The target is the bacterial divalent-cation tolerance protein CutA.

Target sequence: MSDFNLIIVTAPDEEVAASIAKTIVEERLAGCVNIVKGIRSIYSWEGKTEDEPEVMMFIKTRKSLYKPLERRLIDLHPYSVPEVICLELKDGSEDYFKWLRDVTVDI

Starting nanobody, numbered sequentially along its chain: QVQLQESGGGLVQAGGSLRLSCAVSGSIVSKLRMGWYRQAPGKQREFVASIYTKGLIVYRDSVKGRFTISRDNAKNTVYLQMNSLKPEDTAVYYCNANSGRHLSADSEYSYWGQGTQVTVSS

Predicted complex (target, then binder):
Amino acid sequence: MSDFNLIIVTAPDEEVAASIAKTIVEERLAGCVNIVKGIRSIYSWEGKTEDEPEVMMFIKTRKSLYKPLERRLIDLHPYSVPEVICLELKDGSEDYFKWLRDVTVDI
Amino acid sequence: QVQLQESGGGLVQAGGSLRLSCAVSGSIVSKLRMGWYRQAPGKQREFVASIYTKGLIVYRDSVKGRFTISRDNAKNTVYLQMNSLKPEDTAVYYCNANSGRHLSADSEYSYWGQGTQVTVSS
Repeated sequence: MSDFNLIIVTAPDEEVAASIAKTIVEERLAGCVNIVKGIRSIYSWEGKTEDEPEVMMFIKTRKSLYKPLERRLIDLHPYSVPEVICLELKDGSEDYFKWLRDVTVDI
Repeated sequence: QVQLQESGGGLVQAGGSLRLSCAVSGSIVSKLRMGWYRQAPGKQREFVASIYTKGLIVYRDSVKGRFTISRDNAKNTVYLQMNSLKPEDTAVYYCNANSGRHLSADSEYSYWGQGTQVTVSS
């Protein structure tokens, strides 16, 4: 496995997603955030099946930054139970990973 | 049932200011995500500003620094202070609310006011 993670977060709309993305990139907790509009979320909540428009965020950063990033995302997110899930990146292009390391904090 | 009543619209010259109000009944404003949207003739409704129950505030880029959303829990009211108004801010302004997990204005569970006209002359 590499030293990098992909984090998936959903948000209610692009404006919230962009606000969160700018913050975590400026704080160097993440190197890149991709925002995908037009997702449809179907989920169980308080005994009902919900069907809502949302936005998906793909966040790339160091494995070592996951815990401080998770804490920051939960603090920033408007949901009471925000979706923040982590996937380990098995591999990736060497130059992209070098760049990702250069633009994020080393802890 | 949540009901929203906007007020404070009107005609103003470019560079001027207006304060929009949205009175909320049927719920407590601090338990709602509140937002302002606007629609000019022939255009799609567009986001202006929102305030979430946890305190997150988000603005459309073109109004950031000029407009301020706030809420007054004692009066159960949300405000939009609009400064340095431009002719392109001319639109009907709508107050919007969501509760619980349904925080998108595009949700079928959104509540909308009737709108208040803002006209900015050059």

All structures and outcomes here are computed predictions, not measurements, and real binding may differ.

What does R101H+S107G, in the binder's CDR3, do to the starting design?

Predicted binding is weaker, so the starting design stays. Binder R101 originally lies against target Y43, W45 and Y79, with a hydrogen bond to Y79 and a salt bridge to E54, while binder S107 hydrogen-bonds to target E52. The candidate cannot be placed reliably. A shorter, mostly neutral histidine and a glycine without a hydroxyl plausibly give up those polar links.

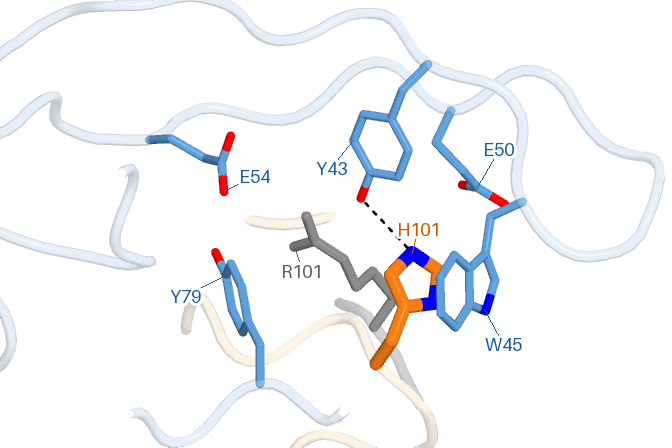
R101H near target Y43, W45, E54 and Y79, with the old side chain gray, the new one orange and target residues blue. Each close-up shows one of several predicted models, with close polar atoms joined by dashes; a bond that most other predictions lack is treated as absent in the text.

How does the binder fare with K54N+S104Y?

The pair is predicted to impair binding and is dropped. In CDR2, K54 hydrogen-bonds to the backbone of target I74, H77 and Y79, whereas CDR3's S104 only grazes target P12 and P53. No dependable pose emerges for the candidate. Asparagine may fall short of that backbone, or tyrosine may crowd the interface.

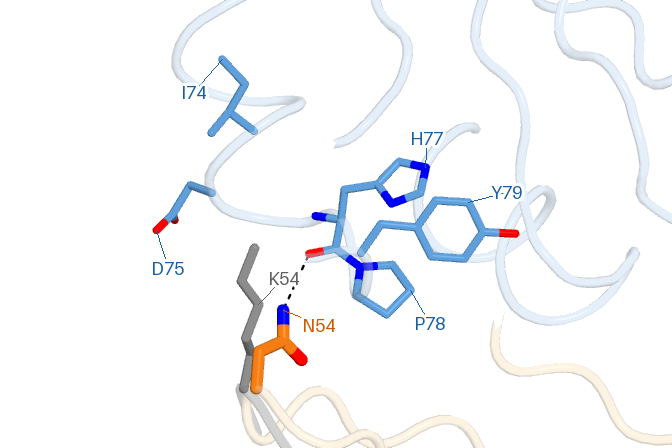
K54N beside target I74, H77, P78 and Y79.

What follows from the single CDR3 mutation H102V?

It brings a predicted gain and becomes the best design so far. Histidine hydrogen-bonds to target E50 and E52; valine instead nestles against target Y43, E52 and E54. Next door, binder R101 loses its links to target E54 and Y79 but gains a hydrogen bond to the backbone of target V81. A compact nonpolar side chain apparently fits well enough to outweigh the lost polar contacts.

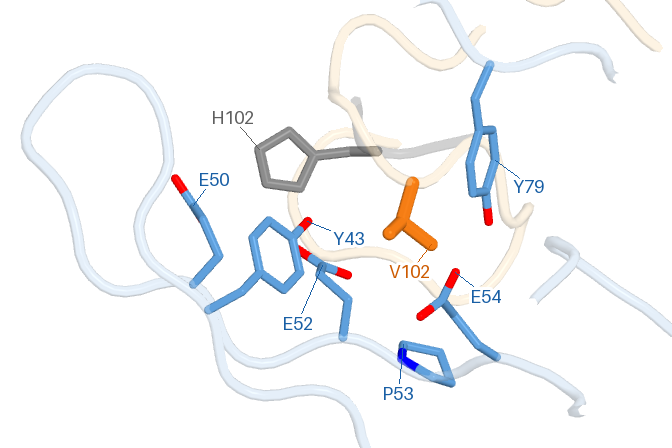
H102V among target Y43, E50, E52 and E54.

What is the effect of adding V58I+Y109F?

The predicted effect is strongly negative, and neither mutation is kept. CDR2's V58 rests on target E15, while CDR3's Y109 lies along target E50 and E52 and hydrogen-bonds to E50. The candidate has no trustworthy placement. Removing the tyrosine hydroxyl rules out that bond, although isoleucine's extra bulk could also matter.

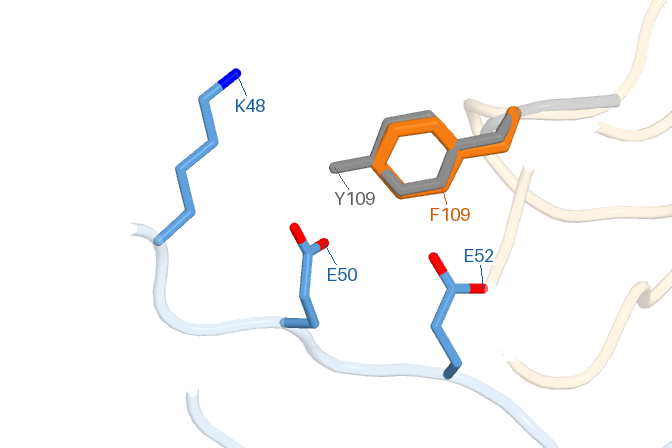
Y109F laid onto the earlier design's pose, near target K48, E50 and E52.

How does L103G+E108K, both in CDR3, compare with the best design so far?

Predicted binding is stronger, and both mutations carry forward. Binder E108 sits near the like charges of target E50 and E52, whereas lysine forms a salt bridge with E50. Glycine at binder position 103 gives up leucine's contact with target P78 and Y79 and just brushes P12. Turning repulsion into attraction is a likely explanation, though the pair does not isolate it.

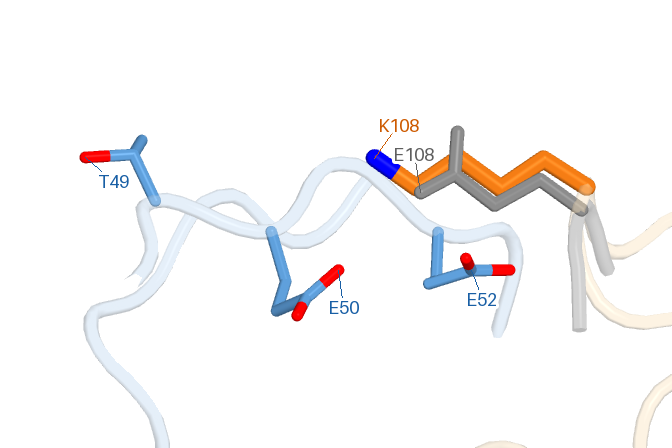
E108K beside target T49, E50 and E52.

What happens with L56V in CDR2 and S104G in CDR3?

L56V+S104G is predicted to be helpful and gives the new best design so far. Valine keeps leucine's contact with target P78, and glycine, like serine, hardly meets the target. Elsewhere, binder K54 regains a hydrogen bond to the backbone of target I74, lost in the previous step, and binder V102 replaces R101 against target Y79. The smaller side chains may let both loops settle differently.

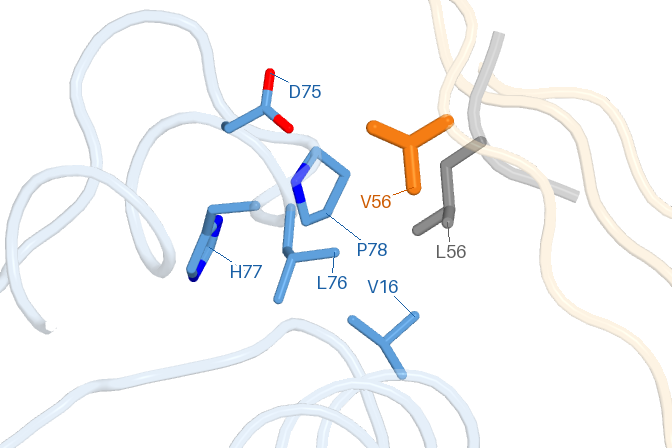
L56V near target V16, L76 and P78.

Does the CDR3 pair Y109W+S110A help or hurt?

It produces a predicted loss and is set aside. Tryptophan hydrogen-bonds to target E52, but lacks tyrosine's bond to target E50 and its close fit against both glutamates. Binder position 110 makes no lasting contact either way. A salt bridge between binder R33 and target D13 also disappears, so the cost may extend beyond CDR3.

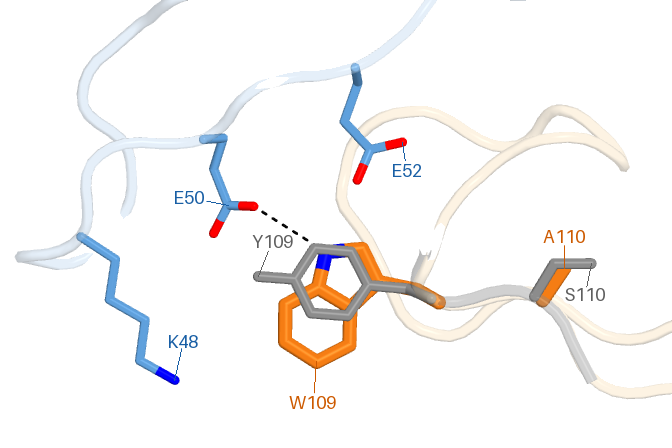
Y109W+S110A with target K48, E50 and E52.

And what about V29I+Y109W?

This candidate is predicted to be harmful too, and is not kept. Position 29, in CDR1, has no stable contact with the target before or after. Binder W109 now hydrogen-bonds to both target E50 and E52, yet still does not lie against them as tyrosine does. Together, the tryptophan candidates suggest that hydrogen bonds cannot replace the fit of the ring.

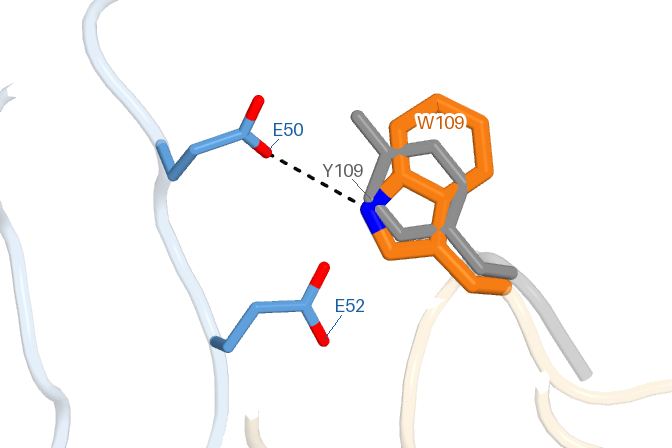
Y109W beside target E50 and E52.

Where does V102Y+K108E leave the binder?

Predicted binding is much weaker, so the best design so far stands. Binder Y102 retains valine's contacts with target Y43, E54 and Y79 but not E52. Binder E108 exchanges the salt bridge to target E50 for a like charge near E52, and binder Y109 loses its hydrogen bond. Renewed repulsion probably contributes, perhaps alongside the larger ring.

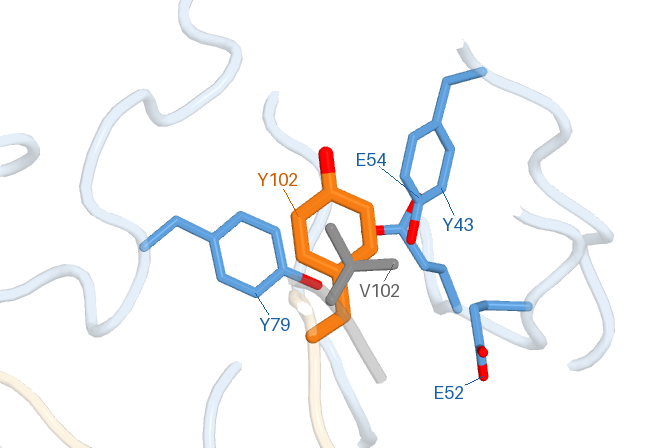
V102Y among target Y43, E52, E54 and Y79.

What results from V102Y+Y109G?

A large predicted loss results, and the candidate is discarded. Here binder Y102 touches target E52 and E54 but misses Y43 and Y79. Glycine at binder position 109 keeps none of tyrosine's hold on target E50 and E52, and binder K108 loses its salt bridge. Either mutation could be loosening CDR3 from this acidic strand.

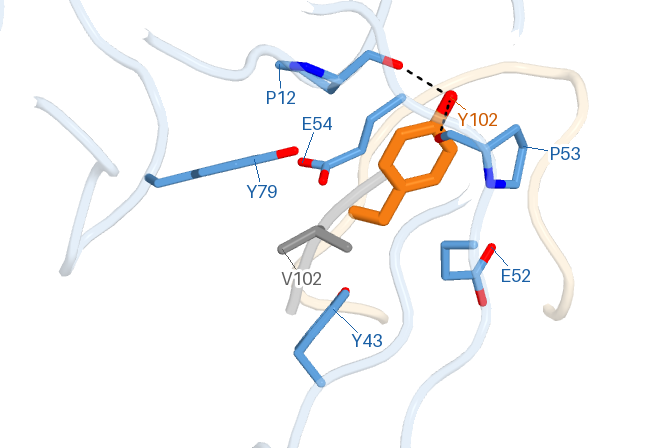
V102Y with target P12, Y43, E52, E54 and Y79.

How does Y109S perform on its own?

It is predicted to impair binding severely, so tyrosine stays. Serine only skims target E52, losing both the ring's contacts and the hydrogen bond to target E50. Binder K108 also switches its salt bridge from target E50 to D51. This single mutation shows that binder Y109 matters in the predictions, presumably because a hydroxyl on a short side chain offers neither the reach nor the surface.

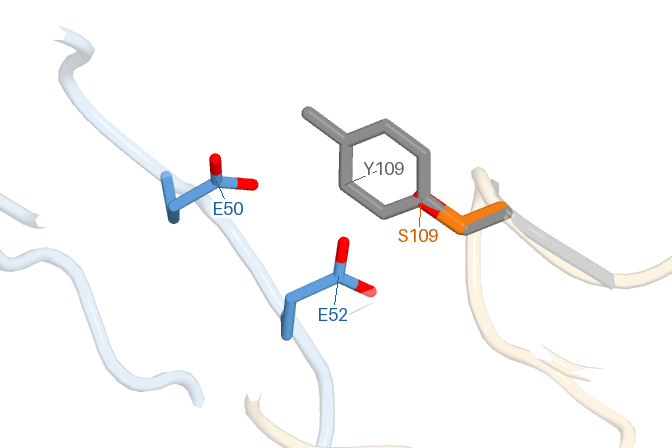
Y109S beside target E50 and E52.

What does L32I+D106L do?

The predicted effect is positive, making this the best design so far. Position 32 in CDR1 has no persistent target contact, and position 106 in CDR3 only grazes target P53 with either side chain. Binder K54 gains a hydrogen bond to the backbone of target Y79. Removing a negative charge may suit an acidic surface, but the mutated residues' contacts do not explain the gain.

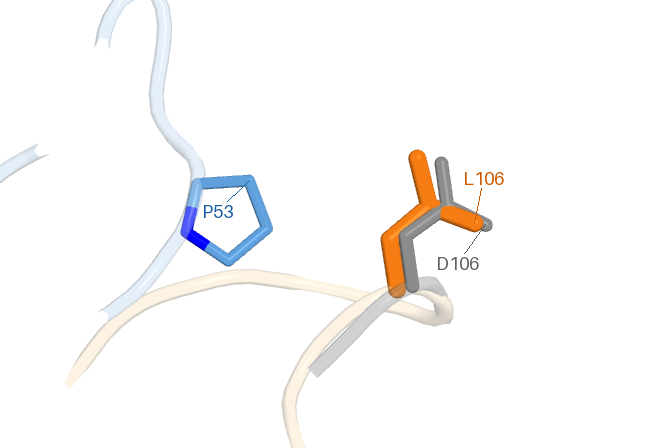
D106L near target P53.

How does the neighboring pair L106V+S107I turn out?

It is predicted to be very harmful and is not carried forward. Binder L106 has only a glancing contact with target P53, but binder S107 hydrogen-bonds to target E52. Isoleucine cannot make that side-chain bond and puts nonpolar bulk beside a charge. This remains an inference, since the candidate's position on the target is unresolved.

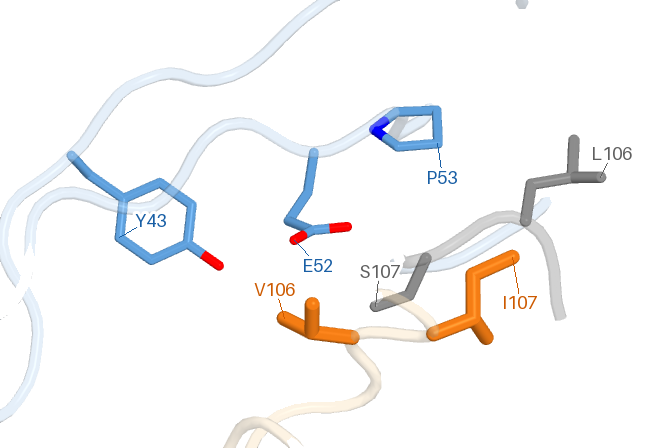
L106V+S107I near target Y43, E52 and P53.

What comes of Y52V+R101K?

Predicted binding is far weaker, and both original residues stay. CDR2's Y52 covers target P12, V16 and P78, while CDR3's R101 leans on target W45. No reliable complex is predicted for the candidate. Valine may be too small for the nonpolar patch, and lysine keeps the charge but lacks arginine's flat end, which suits aromatic rings.

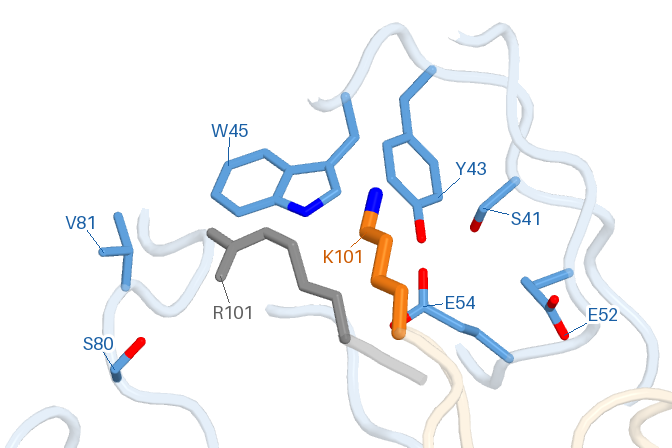
R101K laid onto the earlier design's pose, near target Y43, W45, E54 and V81.

How does the binder respond to Y52F+Y109F?

It suffers a large predicted loss, and the tyrosines are retained. Binder F52 still meets target V16 and P78 but no longer P12. Binder F109 stays against target E50 and E52 without the hydrogen bond to E50, and binder K54 loses its bond to the backbone of target Y79. At least one hydroxyl seems important, though this pair cannot tell which.

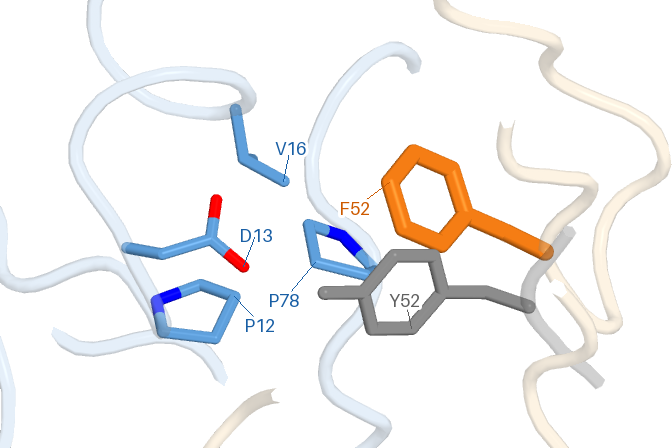
Y52F among target P12, D13, V16 and P78.

What changes with V102P+S107R?

The predicted effect is sharply negative, and the candidate is dropped. The binder shifts, with P102 meeting target W45 in place of valine's partners Y43, E52, E54 and Y79. Binder R107 trades serine's bond to target E52 for a salt bridge with D13 and a hydrogen bond to the P12 backbone. Binder R33, G103 and Y109 all lose polar links, which the new contacts apparently cannot repay.

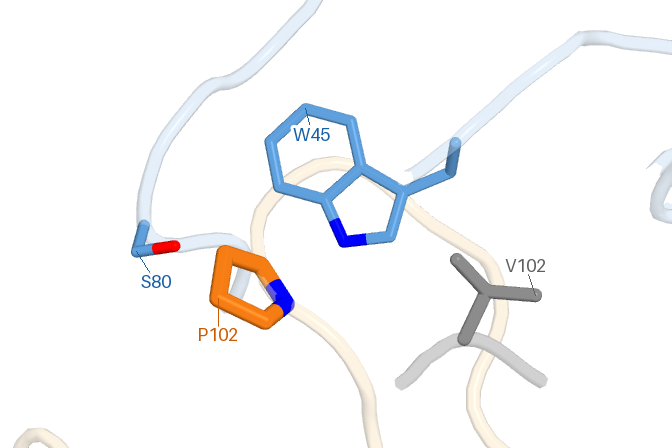
V102P near target W45 and S80, with the old binder laid onto the new pose.

What is the outcome of R33I+Y52I?

The pair is predicted to impair binding greatly and is not adopted. Isoleucine cannot reproduce the salt bridge from CDR1's R33 to target D13, and it offers less surface than binder Y52 for target P12, V16 and P78. With no credible pose for the candidate, either loss could be responsible.

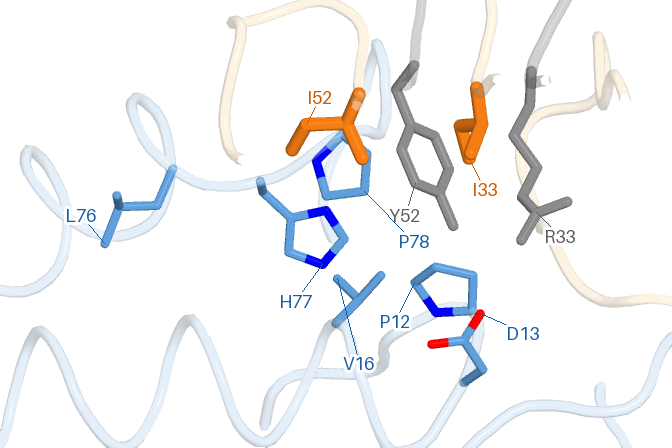
R33I+Y52I near target P12, D13, V16 and P78.

The best design overall carries L32I+L56V+H102V+L103G+S104G+D106L+E108K. Its predicted binding is much stronger than that of the starting design, and its interface is modelled with moderate confidence.

Final sequence: QVQLQESGGGLVQAGGSLRLSCAVSGSIVSKIRMGWYRQAPGKQREFVASIYTKGVIVYRDSVKGRFTISRDNAKNTVYLQMNSLKPEDTAVYYCNANSGRVGGALSKYSYWGQGTQVTVSS

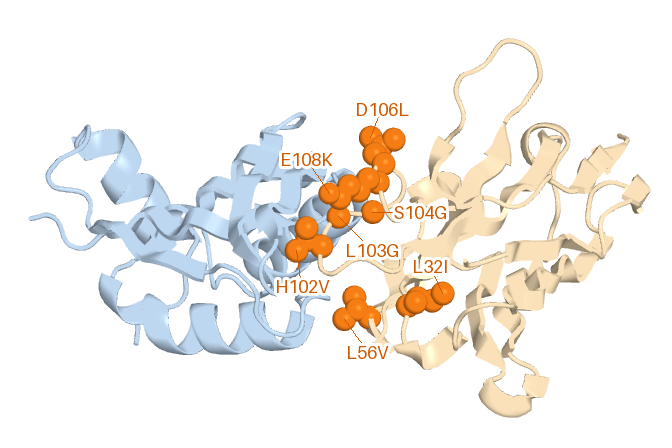
The final complex, with the target pale blue, the binder pale orange and side chains that differ from the start as orange spheres.

The predictions favor a CDR3 that complements CutA's acidic strand at E50 and E52, with a small hydrogen-bonding serine at binder position 107, a positive lysine at 108 and tyrosine's ring and hydroxyl at 109. They also favor compact valine at binder position 102, against target Y43, E52, E54 and Y79. Beside it, binder R101 rests on target W45, and the backbone of binder G103 hydrogen-bonds to target Y79.

Outside CDR3, the favored binder covers target P12, V16 and P78 with Y52, assisted by small nonpolar V56 and V58, while framework F47 meets target E15. Long binder K54 reaches the backbone of target I74, H77 and Y79. Opposite charges pair binder R33 with target D13 and binder D61 with target K22.

The predictions argue against replacing binder Y109, returning a negative charge to 108, placing tyrosine or proline at 102, or giving up the side chains of R33, Y52, K54, R101 and S107. Only H102V and Y109S are tested alone, so the other preferences rest on paired mutations or modelled contacts and are less certain.